The target was the chloroplast 30S ribosomal protein S6 of red algae (Rhodophyta), a component of the small ribosomal subunit. The site comprised one face of a long helix, the loop and strand following it, and part of a second helix.

Target sequence: MILNNYETIYILRPNTSEDTSIELINSYKFIIQSHGGQNIFVQHKGRRHLSFSIKNNYDGIYVQINYEGNGVIVKALEKAMKFNDSIIRYLTIRQNLTHANIVQI

Starting binder, a nanobody: QLQLVESGGGLVQPGGSLRLSCEASGFTFRPSIMGWYRQAPGKQRELVAFINLGGITDYADSVKGRFTISRDNAKNTVYLQMNSLRPEDTAIYYCATLLRDDYGTGGTPIYWGKGTPVTVSS

Computed backbone of the complex, before any changes:
Amino acid sequence: MILNNYETIYILRPNTSEDTSIELINSYKFIIQSHGGQNIFVQHKGRRHLSFSIKNNYDGIYVQINYEGNGVIVKALEKAMKFNDSIIRYLTIRQNLTHANIVQI
Amino acid sequence: QLQLVESGGGLVQPGGSLRLSCEASGFTFRPSIMGWYRQAPGKQRELVAFINLGGITDYADSVKGRFTISRDNAKNTVYLQMNSLRPEDTAIYYCATLLRDDYGTGGTPIYWGKGTPVTVSS
Repeated sequence: MILNNYETIYILRPNTSEDTSIELINSYKFIIQSHGGQNIFVQHKGRRHLSFSIKNNYDGIYVQINYEGNGVIVKALEKAMKFNDSIIRYLTIRQNLTHANIVQI
Repeated sequence: QLQLVESGGGLVQPGGSLRLSCEASGFTFRPSIMGWYRQAPGKQRELVAFINLGGITDYADSVKGRFTISRDNAKNTVYLQMNSLRPEDTAIYYCATLLRDDYGTGGTPIYWGKGTPVTVSS
């Protein structure tokens, strides 16, 4: 089975409790691992101002999950996020193997 | 030391029912997630269902409407009621749990039971 690198960012409503946030993290780790995903790393990216193409701007709590997985994992994870009332938005990006052409100065 | 004890597996005819139980013990804090995986011969282990501390559940599509997961937090026990069983449900069913973990790299892996075999055949 071939795994790819993914990054999923999801945005919680600003009034979401820390306990709810932690339970969601554990649920998402469980989903990823249960479908054969690995190398999970979860980061709290902080409370940030949201930019929308619509009229409203408001804050949200950003959480980032990096993991090795596949399309089945991504679909399962995003399905869980889609139906969670605490999640405003989510986005998954497939990351290529980094051939980082880091500028040396 | 964390232990997971499954029970309730066995041989059943198509259309029948089984109820699996799994009791977690030997932990210093309550399991955050409890759930069931299964592995059929020649296949990868797959998630069947899980339930978090707050009672939120999720199911594999193949079992929705037929299987029900529940938990008793006071006993740290998870149950899987399996109705309308089909031959393709034949597998070893593993109890699994994830202890409460926070941000960062999860140092807490999924903990696995020994498995309980379920066979659905006429």

Nothing was measured at the bench: all structures and effects on binding were computed predictions. Residues are numbered sequentially along each chain, without an antibody numbering scheme.

At the start, the target's Phe30, on the long helix, was surrounded by binder residues: Ile33 from the first binding loop (CDR1), Tyr37 from the framework, Phe50 from CDR2, and Ala96, Leu98 and Ile110 from CDR3. Farther out, the binder's Arg100, Asp101 and Asp61 formed salt bridges with the target's Asp19, Lys29 and Lys79, respectively. Each mutant was built on and compared with the best design so far, called the reference.

Owing to leucine in place of Ile33 and tyrosine in place of Asp101, the complex was predicted to weaken. Ile33 had rested against the target's Asn26, Ser27 and Phe30, while Asp101, in CDR3, had paired with Lys29 and made a backbone hydrogen bond to Asn26. The mutant could not be placed reliably on the target. Altered branching or the missing charge might have been responsible, but the two were not separated. The starting design remained the reference.

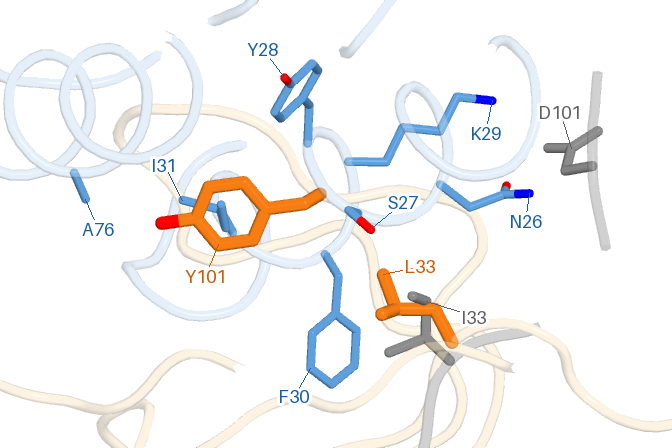
Leucine in place of Ile33 and tyrosine in place of Asp101, with old side chains gray, new ones orange, and target residues, including Asn26, Lys29 and Phe30, blue. The close-ups each come from a single predicted structure, whose polar contacts are dashed; the description keeps to bonds found in a majority of the models.

What leucine in place of Ile110 did, basically, was reduce predicted binding. This CDR3 isoleucine had lain against the target's Phe30 and Gln33, and the mutant had no dependable binding geometry. Since the two side chains are equally large and similarly hydrophobic, shape probably mattered here.

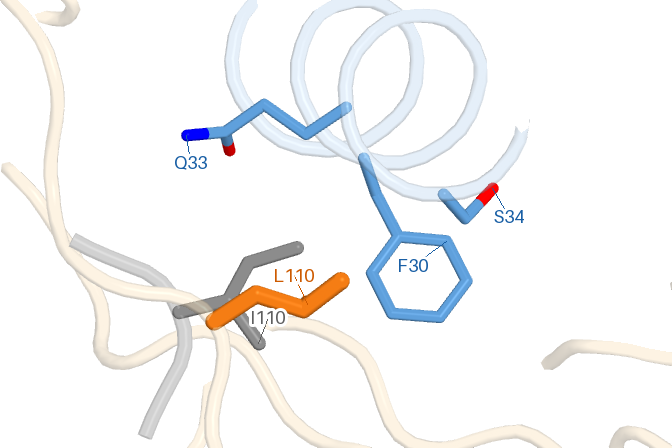
Leucine in place of Ile110, beside the target's Phe30, Gln33 and Ser34.

The form with alanine in place of Arg100 was expected to grip the target less tightly. From CDR3, arginine had reached the start of the long helix, pairing with the target's Asp19 and leaning on Ile22. No trustworthy arrangement emerged for the mutant, but a methyl group offers neither that charge nor that reach.

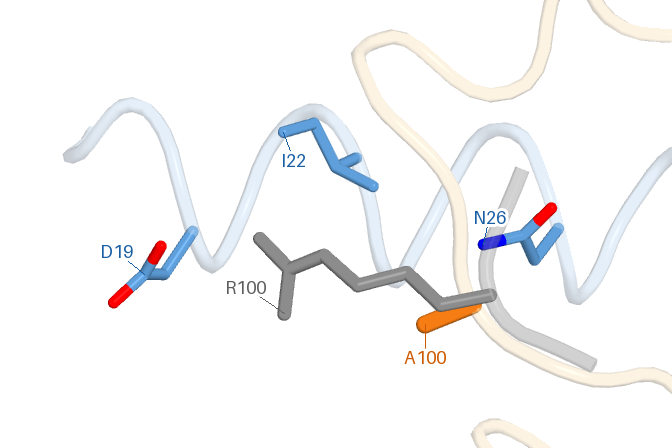
Alanine in place of Arg100, with the target's Asp19, Ile22 and Asn26.

Next to the reference, the mutant with alanine in place of Leu53 and aspartate in place of Gly107 bound better in the model. In CDR2, alanine only grazed the target's Glu23, against which leucine had packed. In CDR3, glycine had made no lasting contact, whereas aspartate lay against the target's Gln33 and Gln38 and hydrogen-bonded to the backbone of Asn39 and Ile40. A carboxylate suits exposed backbone NH groups, so this loop anchor was the likelier source of the gain, although neither mutation was tested alone. The binder's Thr105 also gained a backbone hydrogen bond with the target's Val42, while Ser32 and Asp101 let go of the target's Asn26. Both mutations were carried forward.

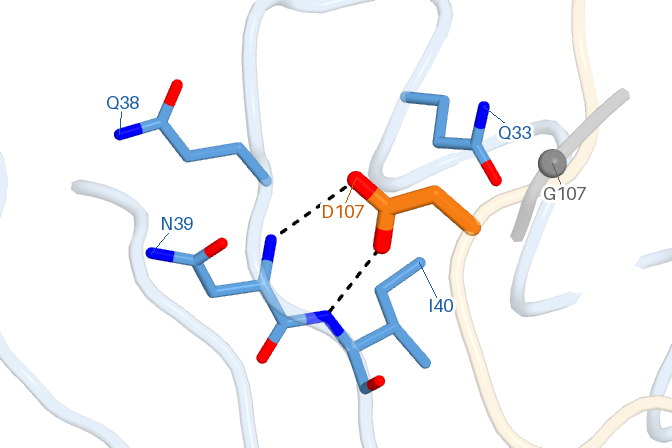
Aspartate in place of Gly107, beside the target's Gln33, Gln38, Asn39 and Ile40.

With asparagine in place of Gly35, the modelled complex weakened greatly. This glycine, at the end of CDR1, had just brushed the target's Phe30. The mutant found no convincing fit, probably because the added side chain occupied space needed by the ring or by the binder residues around it.

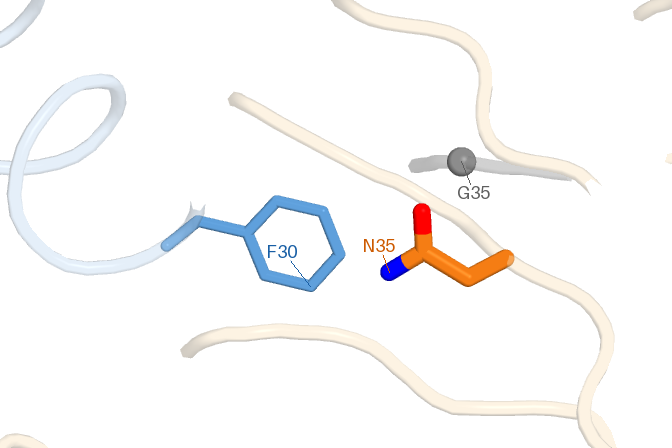
Asparagine in place of Gly35, near the target's Phe30.

What aspartate in place of Ile33 and glutamine in place of Pro109 did was sharply reduce computed binding, leaving the binder's placement uncertain. Ile33 had covered the target's Asn26, Ser27 and Phe30, whereas Pro109, in CDR3, had hardly met Gln33. Burying a charge beside Phe30 was a plausible cause, though losing proline could also have loosened the loop.

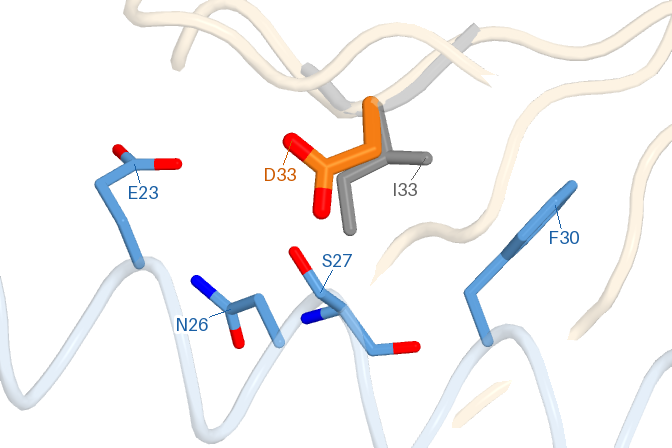
Aspartate in place of Ile33, with the target's Glu23, Asn26, Ser27 and Phe30.

The form with serine in place of Pro31 was predicted to grip more tightly, and it became the reference. This CDR1 proline had only skimmed the target's Glu23, and serine made no consistent contact, so direct interactions did not explain the gain. Elsewhere, the binder's Leu47 and Ala53 settled against the target's Phe30 and Glu23, respectively, while Thr105 lost its packing against Val42. Removing the proline ring may have let the loops adjust.

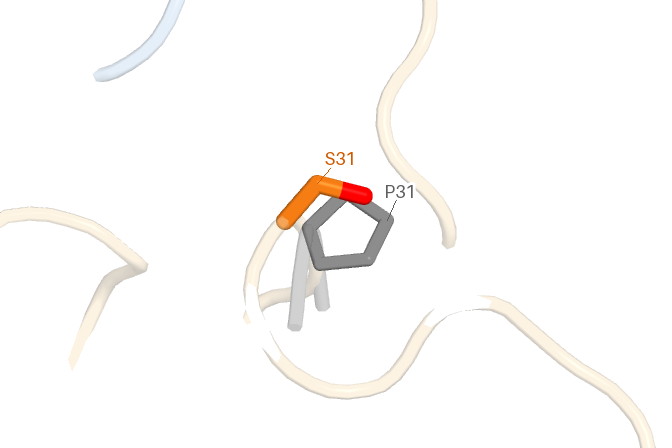
Serine in place of Pro31, with no target residue near enough to be drawn.

Compared with that reference, the mutant with leucine in place of Gly54 was computed to bind better, and it was kept in turn. Glycine had offered the target's Glu23 a backbone hydrogen bond. Leucine lay across Thr20 and Glu23, while its CDR2 neighbor Ala53 took over the hydrogen bond and Asn52 also moved against Glu23. Even polar residues have nonpolar carbon surfaces, and covering those probably helped.

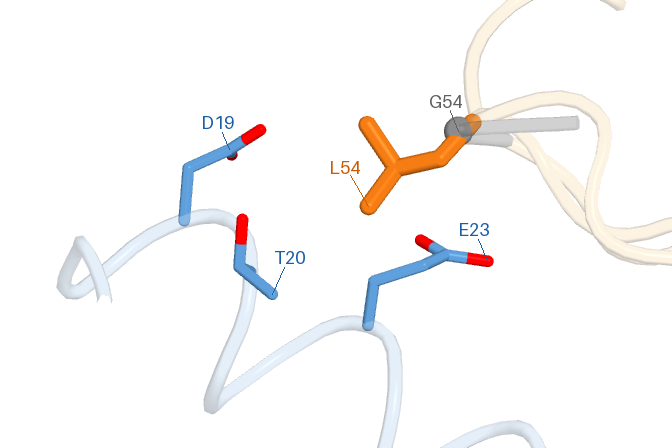
Leucine in place of Gly54, beside the target's Asp19, Thr20 and Glu23.

Owing to asparagine in place of Tyr103 and serine in place of Asp107, both in CDR3, the predicted complex became much weaker. In this reference Tyr103 only grazed the target's Glu18, and asparagine found no stable partner. Serine lost the hydrogen bonds to the backbone of the target's Asn39 and Ile40, keeping only faint contact with Lys29, Gln33 and Ile40. The contacts pointed to the lost loop anchor, without excluding a cost at position 103.

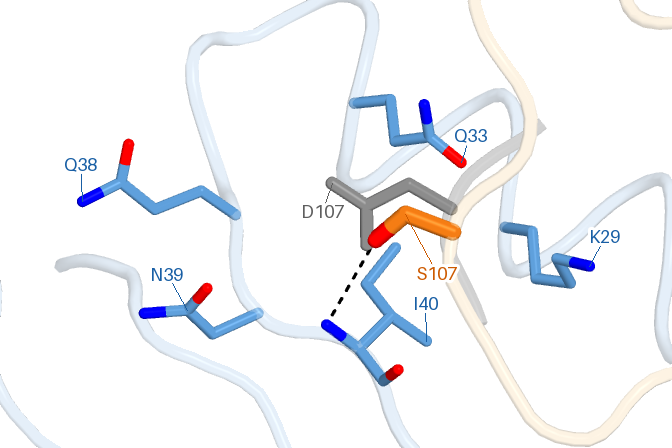
Serine in place of Asp107, with the target's Lys29, Gln33, Asn39 and Ile40.

The basic effect of asparagine in place of Asp58 was to reduce predicted binding. This CDR2 aspartate had lightly touched the target's Ile31, Lys79 and Ala80, and the neutral amide no longer reached Lys79. The binder's Leu47 also left the target's Ser34, and Asp101 lost its salt bridge with Lys29, so the cost may have been indirect.

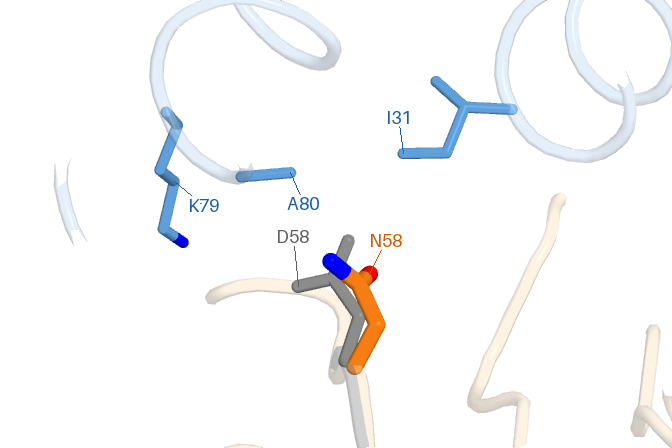
Asparagine in place of Asp58, near the target's Ile31, Lys79 and Ala80.

The form with glutamate in place of Asp58 gripped far less tightly in the model, despite keeping the charge. The longer side chain pressed on the target's Ala80, but the binder's Leu47 came away from Phe30 and Ser34, and Asp107 stopped packing against Ile40. A new contact at the edge may have shifted the binder at the expense of more useful ones.

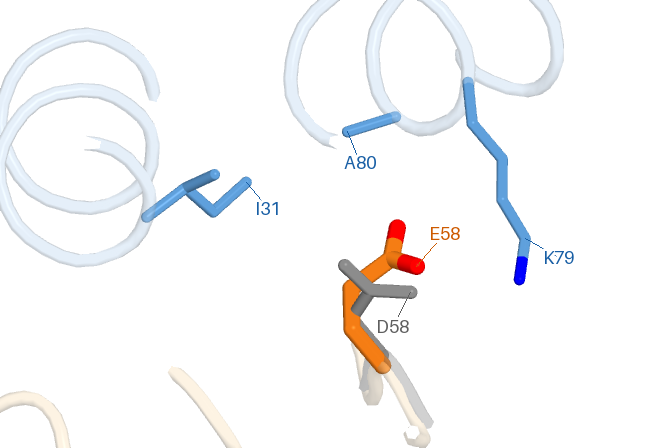
Glutamate in place of Asp58, near the target's Ile31, Lys79 and Ala80.

Next to the reference, the mutant with isoleucine in place of Leu54 was expected to bind worse. It still covered the target's Thr20 and Glu23, so its own contacts did not explain the result. Branching nearer the backbone may have nudged CDR2: the binder's Asn52 and Leu47 lost packing, and new contacts from Arg100 to the target's Glu23 and from Ile110 to Ser34 apparently did not compensate.

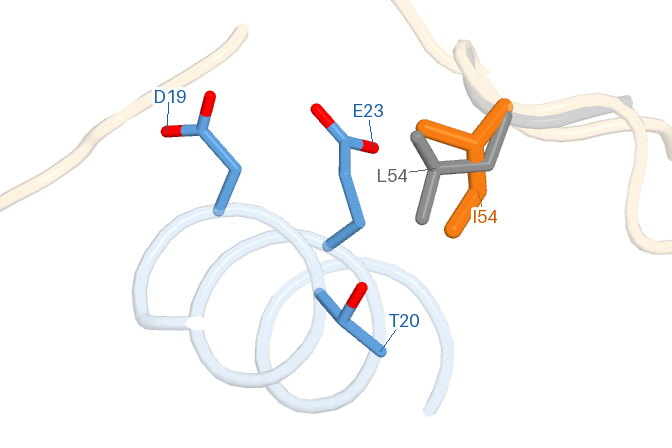
Isoleucine in place of Leu54, beside the target's Asp19, Thr20 and Glu23.

With valine in place of Thr105, the modelled complex stayed about as strong as before, and the reference was retained. Either CDR3 residue rested on the target's Phe41 and shared a backbone hydrogen bond with Val42. Valine has nearly the shape of threonine, so the hydroxyl seemed dispensable. The salt bridge from the binder's Asp101 to the target's Lys29 disappeared without evident cost.

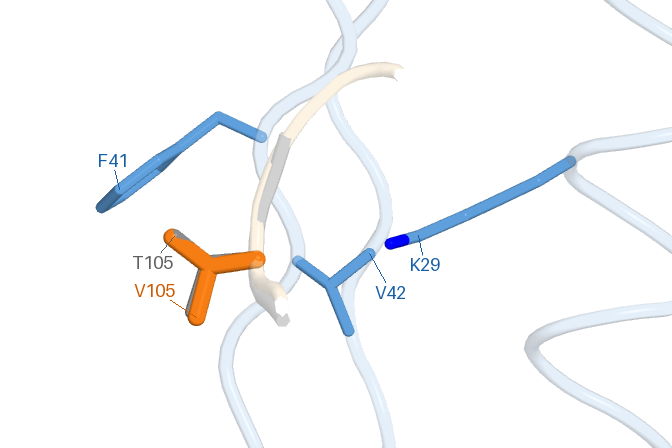
Valine in place of Thr105, with the target's Lys29, Phe41 and Val42.

What lysine in place of Asp107 did was lower predicted binding. Lysine cannot accept the hydrogen bonds that aspartate had made with the target's Asn39 and Ile40, and it held no steady contact. The binder's Thr105 also parted from the target's Phe41 and Val42, despite new bonds elsewhere in CDR3. This single mutation supported the idea that Asp107 secured its stretch of the loop.

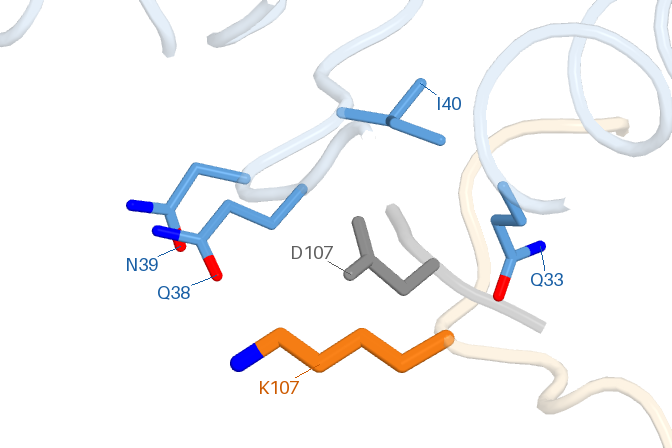
Lysine in place of Asp107, beside the target's Gln33, Gln38, Asn39 and Ile40.

The form with histidine in place of Phe50 and isoleucine in place of Thr108 was predicted to grip far less tightly, and its position could not be established. Phe50 had covered the target's Ser27, Phe30 and Ile31, while Thr108, in CDR3, had hydrogen-bonded to Lys29 and, through its backbone, to Gln33. A smaller, more polar ring on the hydrophobic patch, the loss of a hydroxyl, or both could have accounted for this.

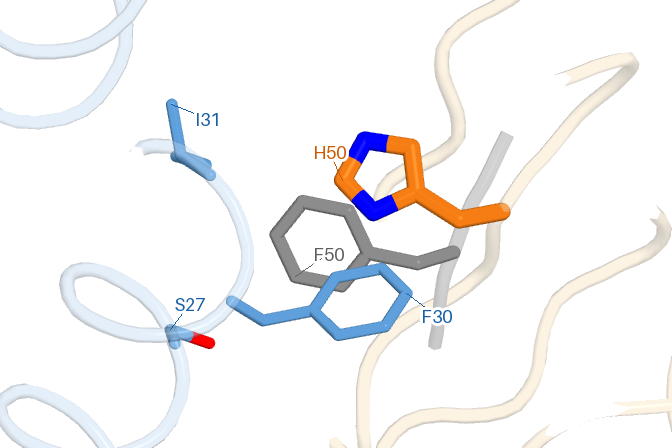
Histidine in place of Phe50, with the target's Ser27, Phe30 and Ile31.

Set against the reference, the mutant with tyrosine in place of Arg100 was computed to bind much worse. The salt bridge to the target's Asp19 vanished, the ring found no lasting partner, and the binder's Asn52, Leu98 and Asp107 each lost some packing. Together with the alanine result, this suggested that bulk could not substitute for a long, positively charged side chain.

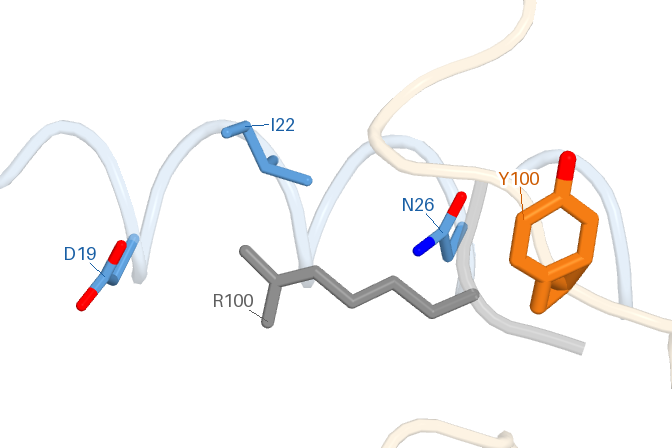
Tyrosine in place of Arg100, with the target's Asp19, Ile22 and Asn26.

With tyrosine in place of Asp58, the complex was predicted to hold about as well as before, and the mutation was not kept. The ring lay against the target's Ile31, which aspartate had only brushed, while the target's Glu23 gained a salt bridge with the binder's Arg100 and lost contact with Asn52. Negative charge at position 58 thus seemed neither necessary nor sufficient. Unlike asparagine and glutamate, tyrosine preserved the packing of the binder's Leu47, which may explain why it was tolerated.

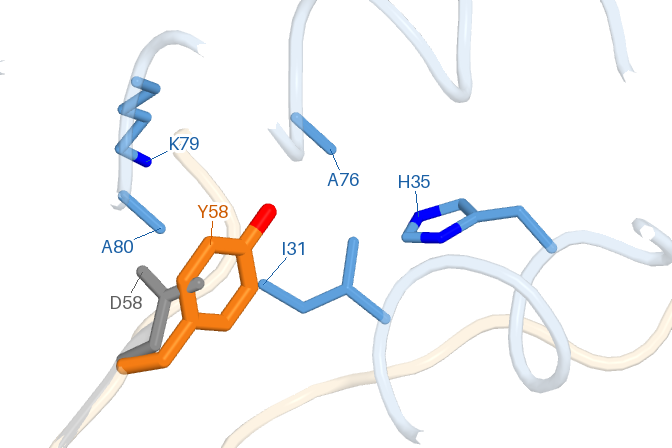
Tyrosine in place of Asp58, near the target's Ile31, His35, Lys79 and Ala80.

The best design overall carried serine in place of Pro31, alanine in place of Leu53, leucine in place of Gly54 and aspartate in place of Gly107. It ranked far above the start in predicted binding, with moderate confidence in its modelled interface.

Final sequence: QLQLVESGGGLVQPGGSLRLSCEASGFTFRSSIMGWYRQAPGKQRELVAFINALGITDYADSVKGRFTISRDNAKNTVYLQMNSLRPEDTAIYYCATLLRDDYGTGDTPIYWGKGTPVTVSS

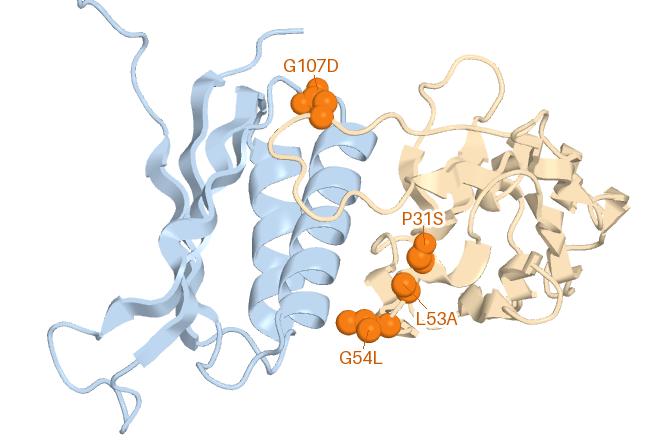
The whole final complex, with the target pale blue, the binder pale orange, and side chains that differ from the start as orange spheres.

For this target, the predictions favored a closely fitted hydrophobic surround for its Phe30, built from the binder's Ile33, Leu47, Phe50, Leu98 and Ile110, with glycine leaving room at position 35. Near the start of the helix, they favored arginine at binder position 100, facing the target's Asp19, and leucine at 54, covering Thr20 and Glu23. At the target's loop and strand, they favored aspartate at binder position 107 to accept backbone hydrogen bonds, with threonine or valine at 105. Serine was preferred to proline at 31, and position 58 took aspartate or tyrosine better than asparagine or glutamate. The changes to avoid were altered branching at 54 or 110, loss of the charge at 100, reversal of the charge at 107, and probably any crowding or added polarity around the target's Phe30.